# Side-chain swaps in a minibinder against shikimate kinase

The target is bacterial shikimate kinase: MRIVLVGYRGCGKSTVGRLLAERLGLPFYDTDVLIGEHSGRTVRQIVDEGGWDEFRALERRVIADLPRERSVVALGGGAVLDRANVEALEADGFFVWLTAGTDIILERLAADENSVEQRPPLAEDGIRDEVERLLRERLPVYRLVADLAIDTSERSAGELAEMIAEFADRRLSIREACPQSGG

The starting design is a 91-residue minibinder: MDWIDPFKKAFKEVVNSPIKLSDGNYLLGEVLVKKGDRTLKIDVYYNPKEKILTIETTPDGEEAELEVEGFAEEHFEYLQRYIEKVIRRFL

Co-folded model of the target and the binder:
């Protein structure tokens, strides 16, 4: 089983994912980091040179090439918008949506000035309008792909990792139990 | 109803019977799955004015519901995959 973290940028996928993988003794894969490692470029460089189409093509390749082993995977915020990425992971993936309200995302983005280097803004309007629009557009996808949704607004990354680890442990225990006989 | 045609196209493997209800919702389709004496019923409703999709699942008579706000045509294949996942977990 792969635990696949999804959600908008600034929801804490990398931080929670790293802590979760450490607690479970599993490999951690961050797909944005892997894209950078495979291409030798930042997301911004890839987009400036080849557009979002090149970035999405690299993203699909990285996700398709992920080891099929027990692991924690943090997906880029737009990765699930490509159905091929979801299909590559759904057979053995347990999808966890880390949710956050607009204000929380804005606070986290403002505190992480390096995120501007990683991704250019997509909107012509202010950052709040961009976040609200992208969340509204992506929420149906996150909700439909998620096996579990966890609100990040009132918990630390460590607490979130513990919660996810407990759910993953119960799911493994359920899979090992005999199903109830039907008749 | 222009918004219904994409739903009919997306629900190739599900009974697609759009029935207008008195509350402004449409029943878009039903899936009934049987495994021995066990049953799973999946009903999909859509409100085109509110853009709210509602998925009711009733494994062995126990009802659960998922509401998806902001649902539109580009989300249809995600809905199909969600339904397939619910069926797979039941079987």
């Amino acid at each position: 089983m792969r635990i696949v973290l999804v959600g908008y940028r600034g929801c804490g996928k990398s931080t929670v994912g790293r802590l979760l993988a450490e607690r479970l003794g599993l490999p951690f894969y961050d797909t944005d980091v892997l894209i950078g490692e495979h291409s030798g470029r930042t997301v911004r460089q890839i987009v400036d040179e080849g557009g979002w189409d090149e970035f999405r093509a690299l993203e699909r390749r990285v996700i398709a090439d992920l080891p099929r082993e027990r692991s924690v995977v943090a997906l880029g915020g737009g990765a699930v918008l490509d159905r091929a990425n979801v299909e590559a992971l759904e057979a053995d993936g347990f999808f966890v949506w880390l949710t956050a309200g607009t204000d929380i995302i804005l606070e986290r983005l403002a505190a992480d000035e390096n995120s501007v280097e990683q991704r250019p803004p997509l909107a012509e309007d202010g950052i709040r309008d961009e976040v609200e629009r992208l969340l509204r557009e992506r929420l149906p996808v996150y909700r439909l792909v998620a096996d579990l949704a966890i609100d990040t607004s009132e918990r630390s990354a460590g607490e979130l990792a513990e919660m996810i680890a407990e759910f993953a442990d119960r799911r493994l225990s359920i899979r090992e139990a005999c199903p109830q006989s039907g008749g | 109803m222009d918004w219904i045609d994409p739903f009919k196209k997306a629900f190739k493997e599900v009974v697609n019977s759009p029935i207008k209800l008195s509350d402004g919702n449409y029943l878009l389709g039903e899936v009934l799955v049987k495994k021995g004496d066990r049953t799973l019923k999946i009903d999909v409703y859509y409100n085109p004015k509110e853009k709210i999709l509602t998925i009711e699942t009733t494994p062995d008579g126990e009802e659960a519901e998922l509401e998806v706000e902001g649902f539109a045509e580009e989300h249809f294949e995600y809905l199909q995959r969600y339904i397939e996942k619910v069926i797979r977990r039941f079987l």

The site is largely helical. One stretch of the target contributes P140, V141, L144 and V145, flanked by R143 and D147, and another contributes V80, R83, V86, E87 and E90. The binder faces them with its fourth strand, a loop and its second helix.

All structures and effects on binding described here are computed predictions, not measurements. Each step alters the baseline, the best design so far, and every swap refers to a binder residue.

## Step 1: Y78D

Y78, in the second helix, hydrogen-bonds to the backbone of the target's V80 and L81 and packs against both, as well as R83, V141, L144 and V145. With aspartate there, the design is predicted to bind far worse and has no reliable pose. A short, charged side chain probably cannot cover this largely nonpolar patch.

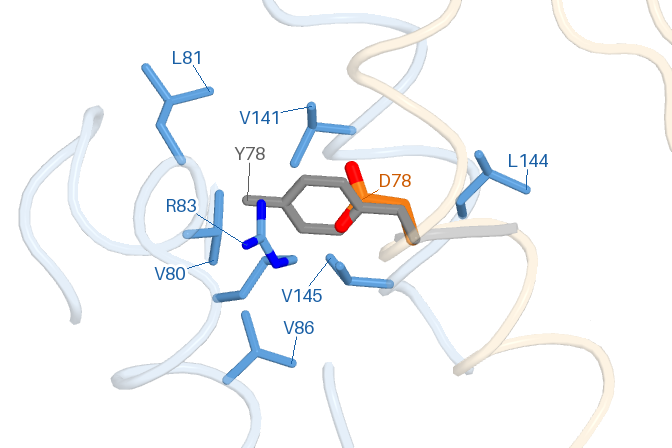
Y78D overlaid on the earlier pose near target V80, L81, V141 and L144, with the old side chain gray, the new one orange and target residues blue. Only one of the repeated predictions is pictured each time, with dashes for its possible hydrogen bonds; a bond that most other predictions lack is treated as absent in the text.

## Step 2: L66E + G70Y

The strand residue L66 rests against the target's R143, while G70, in the loop, grazes target P140. The pair is predicted to bind much worse, and its placement is uncertain. Glutamate might pair with arginine, but lost leucine packing or added bulk in the loop could outweigh that.

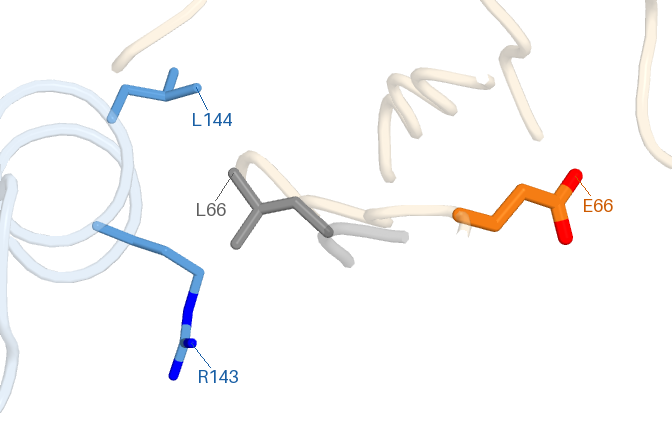
L66E overlaid on the earlier pose beside target R143 and L144.

## Step 3: L79H

L79, in the second helix, only brushes the target's L144. Histidine here is predicted to bind far worse, with no dependable pose. So light a contact hardly explains the loss; the leucine may also support the binder's fold.

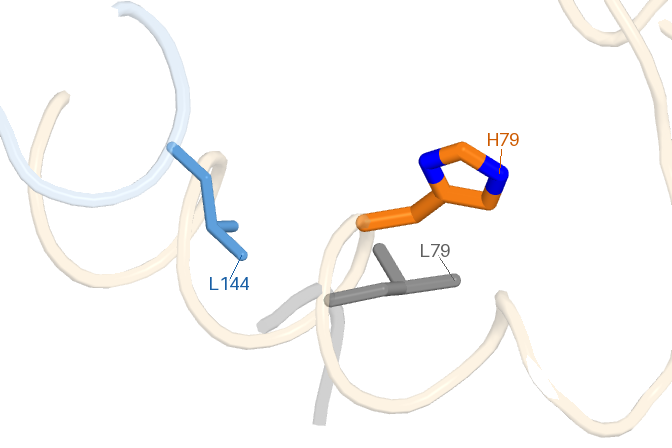
L79H with target L144.

## Step 4: D37T + Y78L + L79E + R89N

D37 has no lasting target contact. Y78 covers the nonpolar patch, L79 borders it, and R89 forms a salt bridge with target D147. Predicted binding falls steeply, and no convincing pose emerges. The charge at 79 or the missing ring or salt bridge could each contribute.

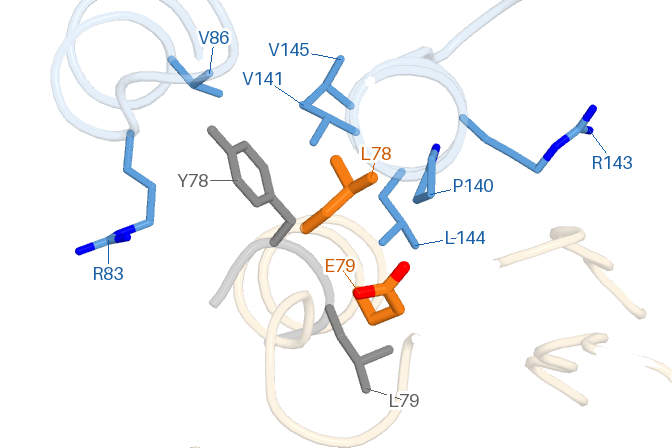
Y78L and L79E overlaid on the earlier pose near target V141, L144 and V145.

## Step 5: R38N + E77L

R38, in the second strand, makes no steady contact, whereas the helix residue E77 packs and forms a salt bridge with target R83. This variant is predicted to bind much worse and cannot be placed reliably. Leucine cannot pair with the arginine's charge, although R38N may also matter.

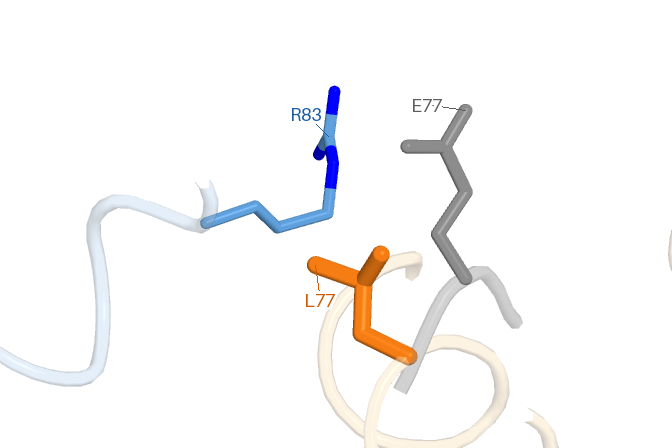
E77L overlaid on the earlier pose beside target R83.

## Step 6: Y82R

Y82, in the second helix, packs against the target's L144. With arginine, the design is predicted to bind better and becomes the baseline. R82 keeps that packing and adds hydrogen bonds to the backbone of target R143, L144 and A146. Carbonyls are often exposed where a helix ends, and arginine's long reach and multiple donors probably suit them.

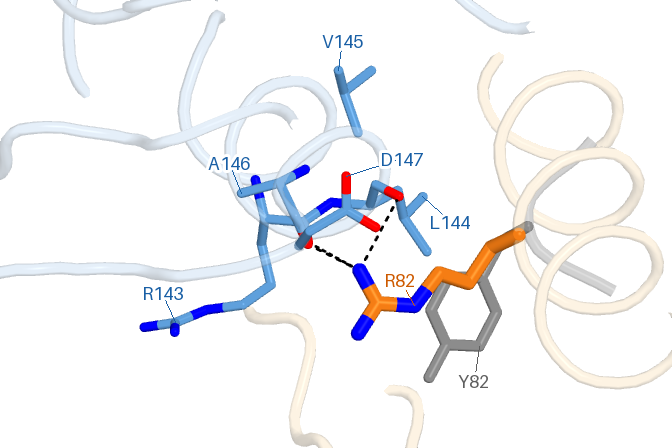
Y82R with target R143, L144 and A146.

## Step 7: E74K + Y78I

E74, in the second helix, has no steady target contact; Y78 still bonds to the target backbone and covers the nonpolar patch. The combination is predicted to bind far worse. The pose shifts, I78 touches only target L144, and K74 finds no partner. Binder R82 also loses its packing on target L144 and its bonds to R143 and L144. Either the smaller side chain or the charge reversal could cause the shift.

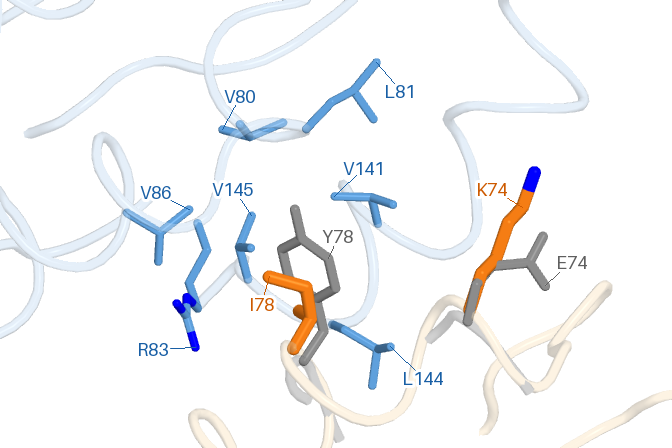
Y78I and E74K with target V80, L81, V141 and L144.

## Step 8: M1S + P59I + Y78I + R81L

M1 and P59 make no lasting target contacts. Y78 occupies the nonpolar patch, and R81, a helical turn away, forms salt bridges with target E87 and E90. Together the swaps are predicted to bind better, and all four enter the baseline.

I78 packs against target V141 and L144, and L81 against R83, V86 and E87, while S1 and I59 remain out of contact. Binder R88 picks up a salt bridge to target E90, although binder E77 loses its bridge to R83 and binder R82 its bond to R143. Nonpolar packing at 81 may complement the smaller residue at 78, but no swap can be credited alone. Y78I evidently fares differently depending on its companions.

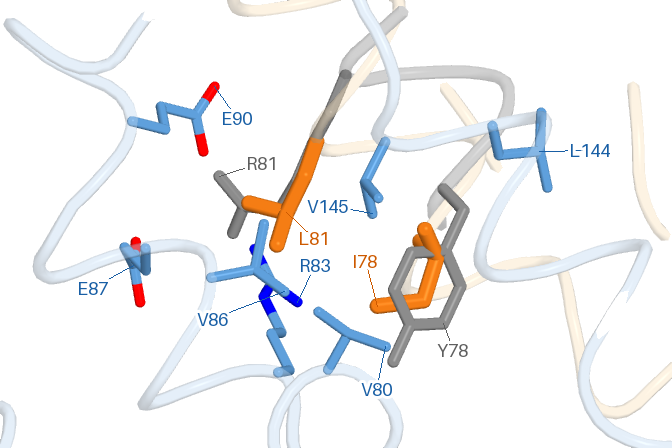
Y78I and R81L with target R83, V86, E87 and L144.

## Step 9: I55L + F71Y + I78Y + L79R

All four original residues meet the target's L144: I55 lightly from the third strand, and F71, I78 and L79 by packing. The variant is predicted to bind much worse and lacks a trustworthy pose. Tyrosine has worked at 78 before, so polar groups at 71 and 79 are plausible causes, though the ring may also suit its new neighbours less.

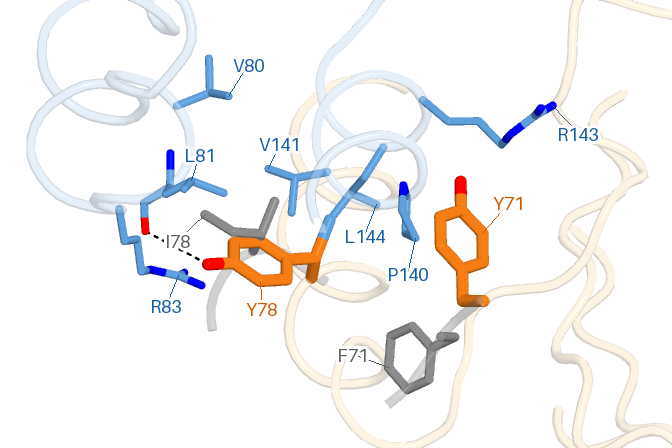
I78Y and F71Y with target P140, V141 and L144.

## Step 10: L81H + R82Y

Binder L81 packs against target R83, V86 and E87, and R82 bonds to the backbone of target L144 and A146. Replacing both is predicted to make binding far worse. H81 touches target V86 and hydrogen-bonds to E90, and binder K85 gains contacts with target E90 and V145. Y82, however, only packs against target L144. The lost backbone bonds probably matter, consistent with step 6, and histidine may add to the cost.

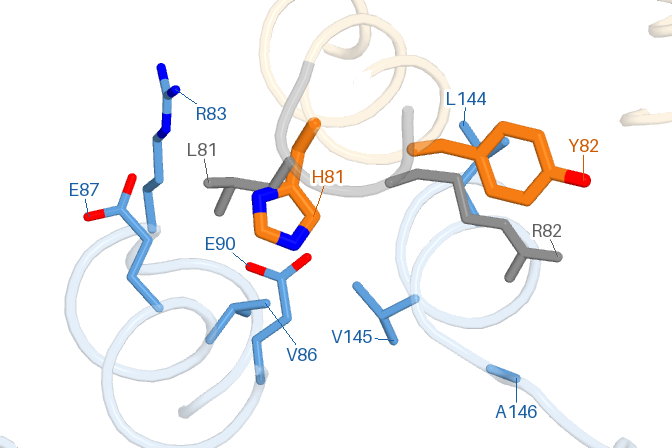
L81H and R82Y with target V86, E90, L144 and A146.

## Step 11: E67V + F71T + I78Y + R89D

The strand residue E67 makes a backbone hydrogen bond with target R143, F71 and I78 pack against target L144, and R89 engages target G93 and D147. This design is predicted to bind far worse, with its position unresolved. Threonine offers less packing surface than phenylalanine, and aspartate could repel target D147, but the causes cannot be separated.

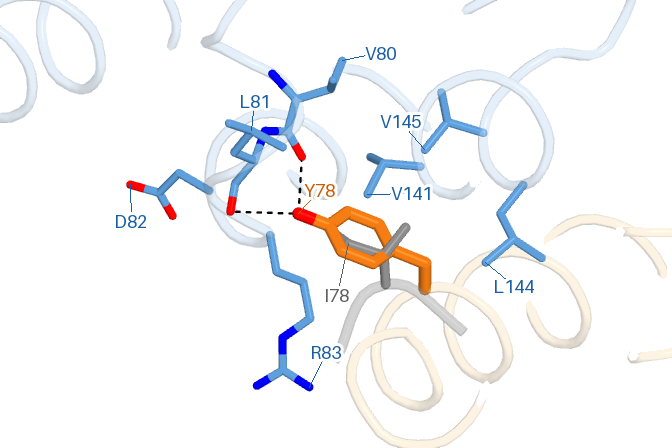
I78Y with target V80, L81, V141 and L144.

## Step 12: V68I + L81H

V68, in the fourth strand, packs against target P140, R143 and L144; binder L81 lies on target R83, V86 and E87. The prediction is for much worse binding. I68 keeps the same partners, and binder E77 regains its salt bridge to target R83. H81 hydrogen-bonds to target E87 but no longer packs against R83 or V86. Histidine at 81 is the likelier cause, as it also features in step 10, though it is never tested alone.

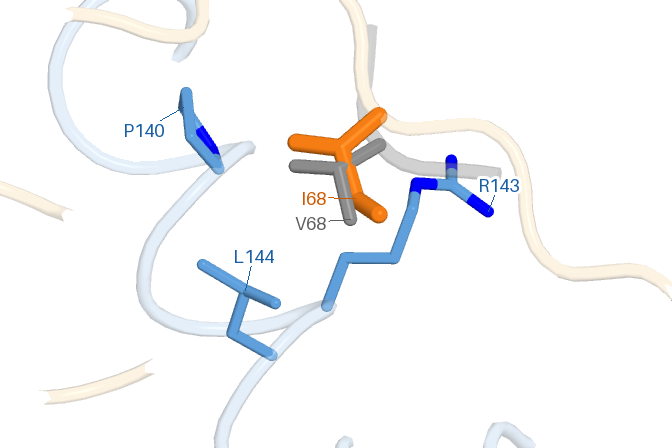
V68I with target P140, R143 and L144.

## Step 13: K35H + V68E + G70T + R82L

K35, in the first strand, has no steady contact. V68 packs around target P140 and L144, G70 skims P140, and R82 bonds to the target backbone. The variant is predicted to bind far worse and finds no reliable pose. Charge at 68 probably suits the nonpolar surface poorly, and leucine cannot make arginine's side-chain hydrogen bonds.

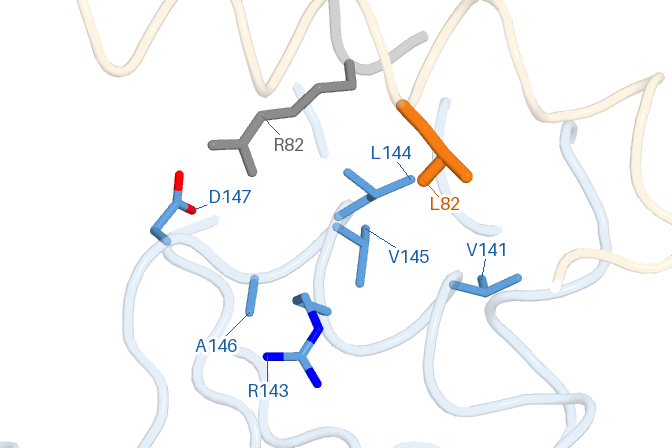
R82L with target R143, L144 and A146.

## Step 14: K35H + E69M + G70T + H75W

K35 lacks a target partner, E69 and G70 lightly touch target P140, and the helix residue H75 packs against it. Predicted binding is much worse, with no settled pose. Tryptophan may crowd the proline, or the loop may need glycine's flexibility.

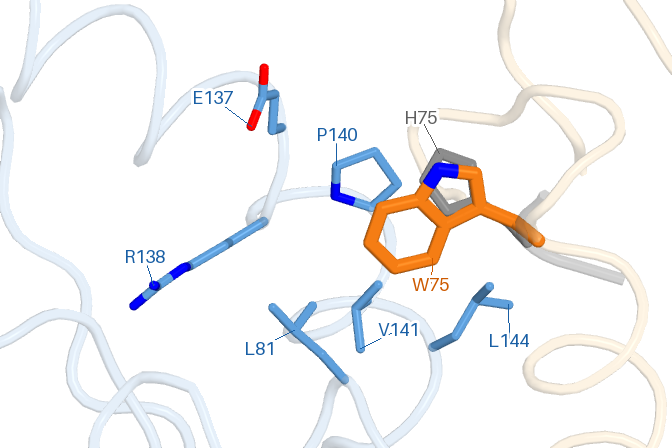
H75W overlaid on the earlier pose near target E137, P140 and V141.

## Step 15: L81Y

Binder L81 sits against the target's R83, V86 and E87. Tyrosine is predicted to bind worse, though by less than the histidine-containing variants. Y81 packs against target V86, E90 and V145, leaving R83 and E87, and binder K85 gains a bond to the backbone of target V145. Leucine's compact shape seems to fit here better than a ring.

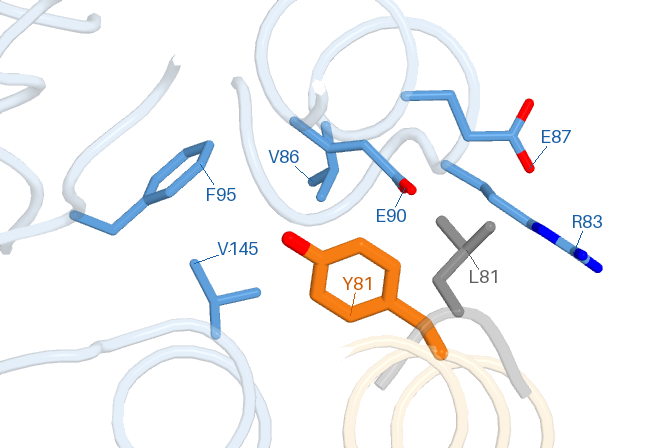
L81Y with target R83, V86, E90 and V145.

## Step 16: L66Q + E67D + E77K + R88M

L66 and E67 contact target R143, E77 packs against target R83, and R88 pairs with target E90. The design is predicted to bind far worse, and no credible pose remains. Lysine may repel target R83 and methionine cannot form the salt bridge, while the strand swaps could add to the loss.

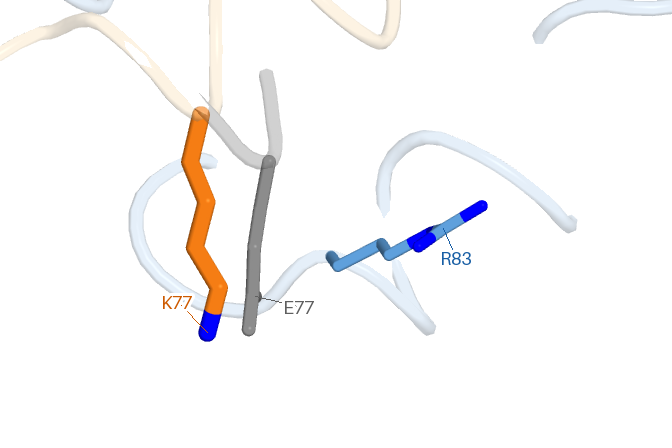
E77K overlaid on the earlier pose beside target R83.

## Step 17: Q80E + R89Y

Q80, in the second helix, just reaches target R83. R89 bonds to the backbone of target G93 and pairs with D147, but also lies near the like-charged R171. The two swaps are predicted to bind better and are kept.

E80 forms a salt bridge with target R83, while Y89 only grazes G93 and D147. Binder E77 adds a backbone hydrogen bond with target R83, I78 gains packing on target V86, and R82 loses its bond to target L144. The new charge pair and relief of repulsion from target R171 are both plausible explanations.

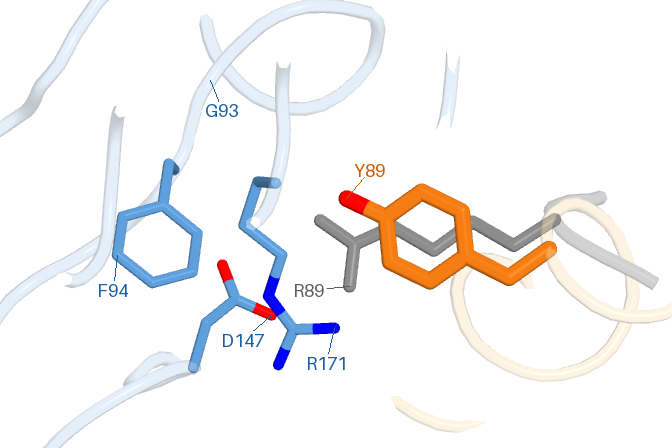
R89Y with target G93, D147 and R171.

## The resulting design

The best design carries M1S + P59I + Y78I + Q80E + R81L + Y82R + R89Y. It is predicted to bind far better than the start, with a confidently modelled interface.

Its sequence is: SDWIDPFKKAFKEVVNSPIKLSDGNYLLGEVLVKKGDRTLKIDVYYNPKEKILTIETTIDGEEAELEVEGFAEEHFEILELRIEKVIRYFL

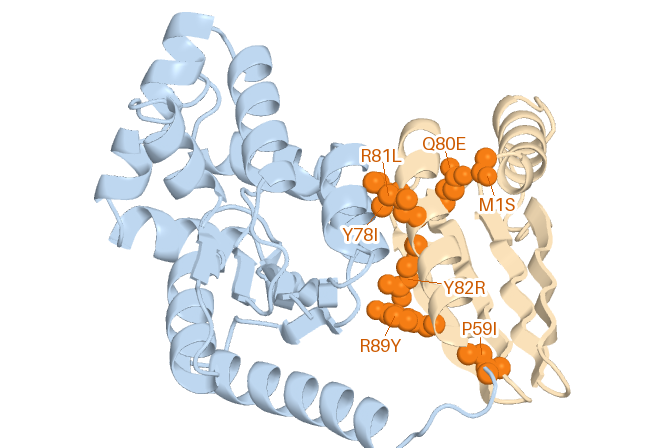
The final complex, with the target pale blue, the binder pale orange and side chains that differ from the start as orange spheres.

## What this target wants

The predictions favor nonpolar cover over the target's P140, V141 and L144, supplied by binder V68, F71, I78 and L79, with H75 and L66 alongside. Position 78 works as tyrosine or, with suitable companions, isoleucine. At binder position 81, against target V86, leucine is preferred to a ring.

Around this core, the models favor arginine at binder 82, whose bond to the backbone of target A146 persists throughout the later baselines. They also favor glutamates at binder 77 and 80 beside target R83, and retain binder K85 opposite target D147.

Predicted binding suffers with aspartate at binder 78, histidine at 79 or tyrosine at 81. Evidence from combined swaps, which is less certain, also argues against charge at 68 or 79, histidine at 81, and replacing G70, E77 or R82.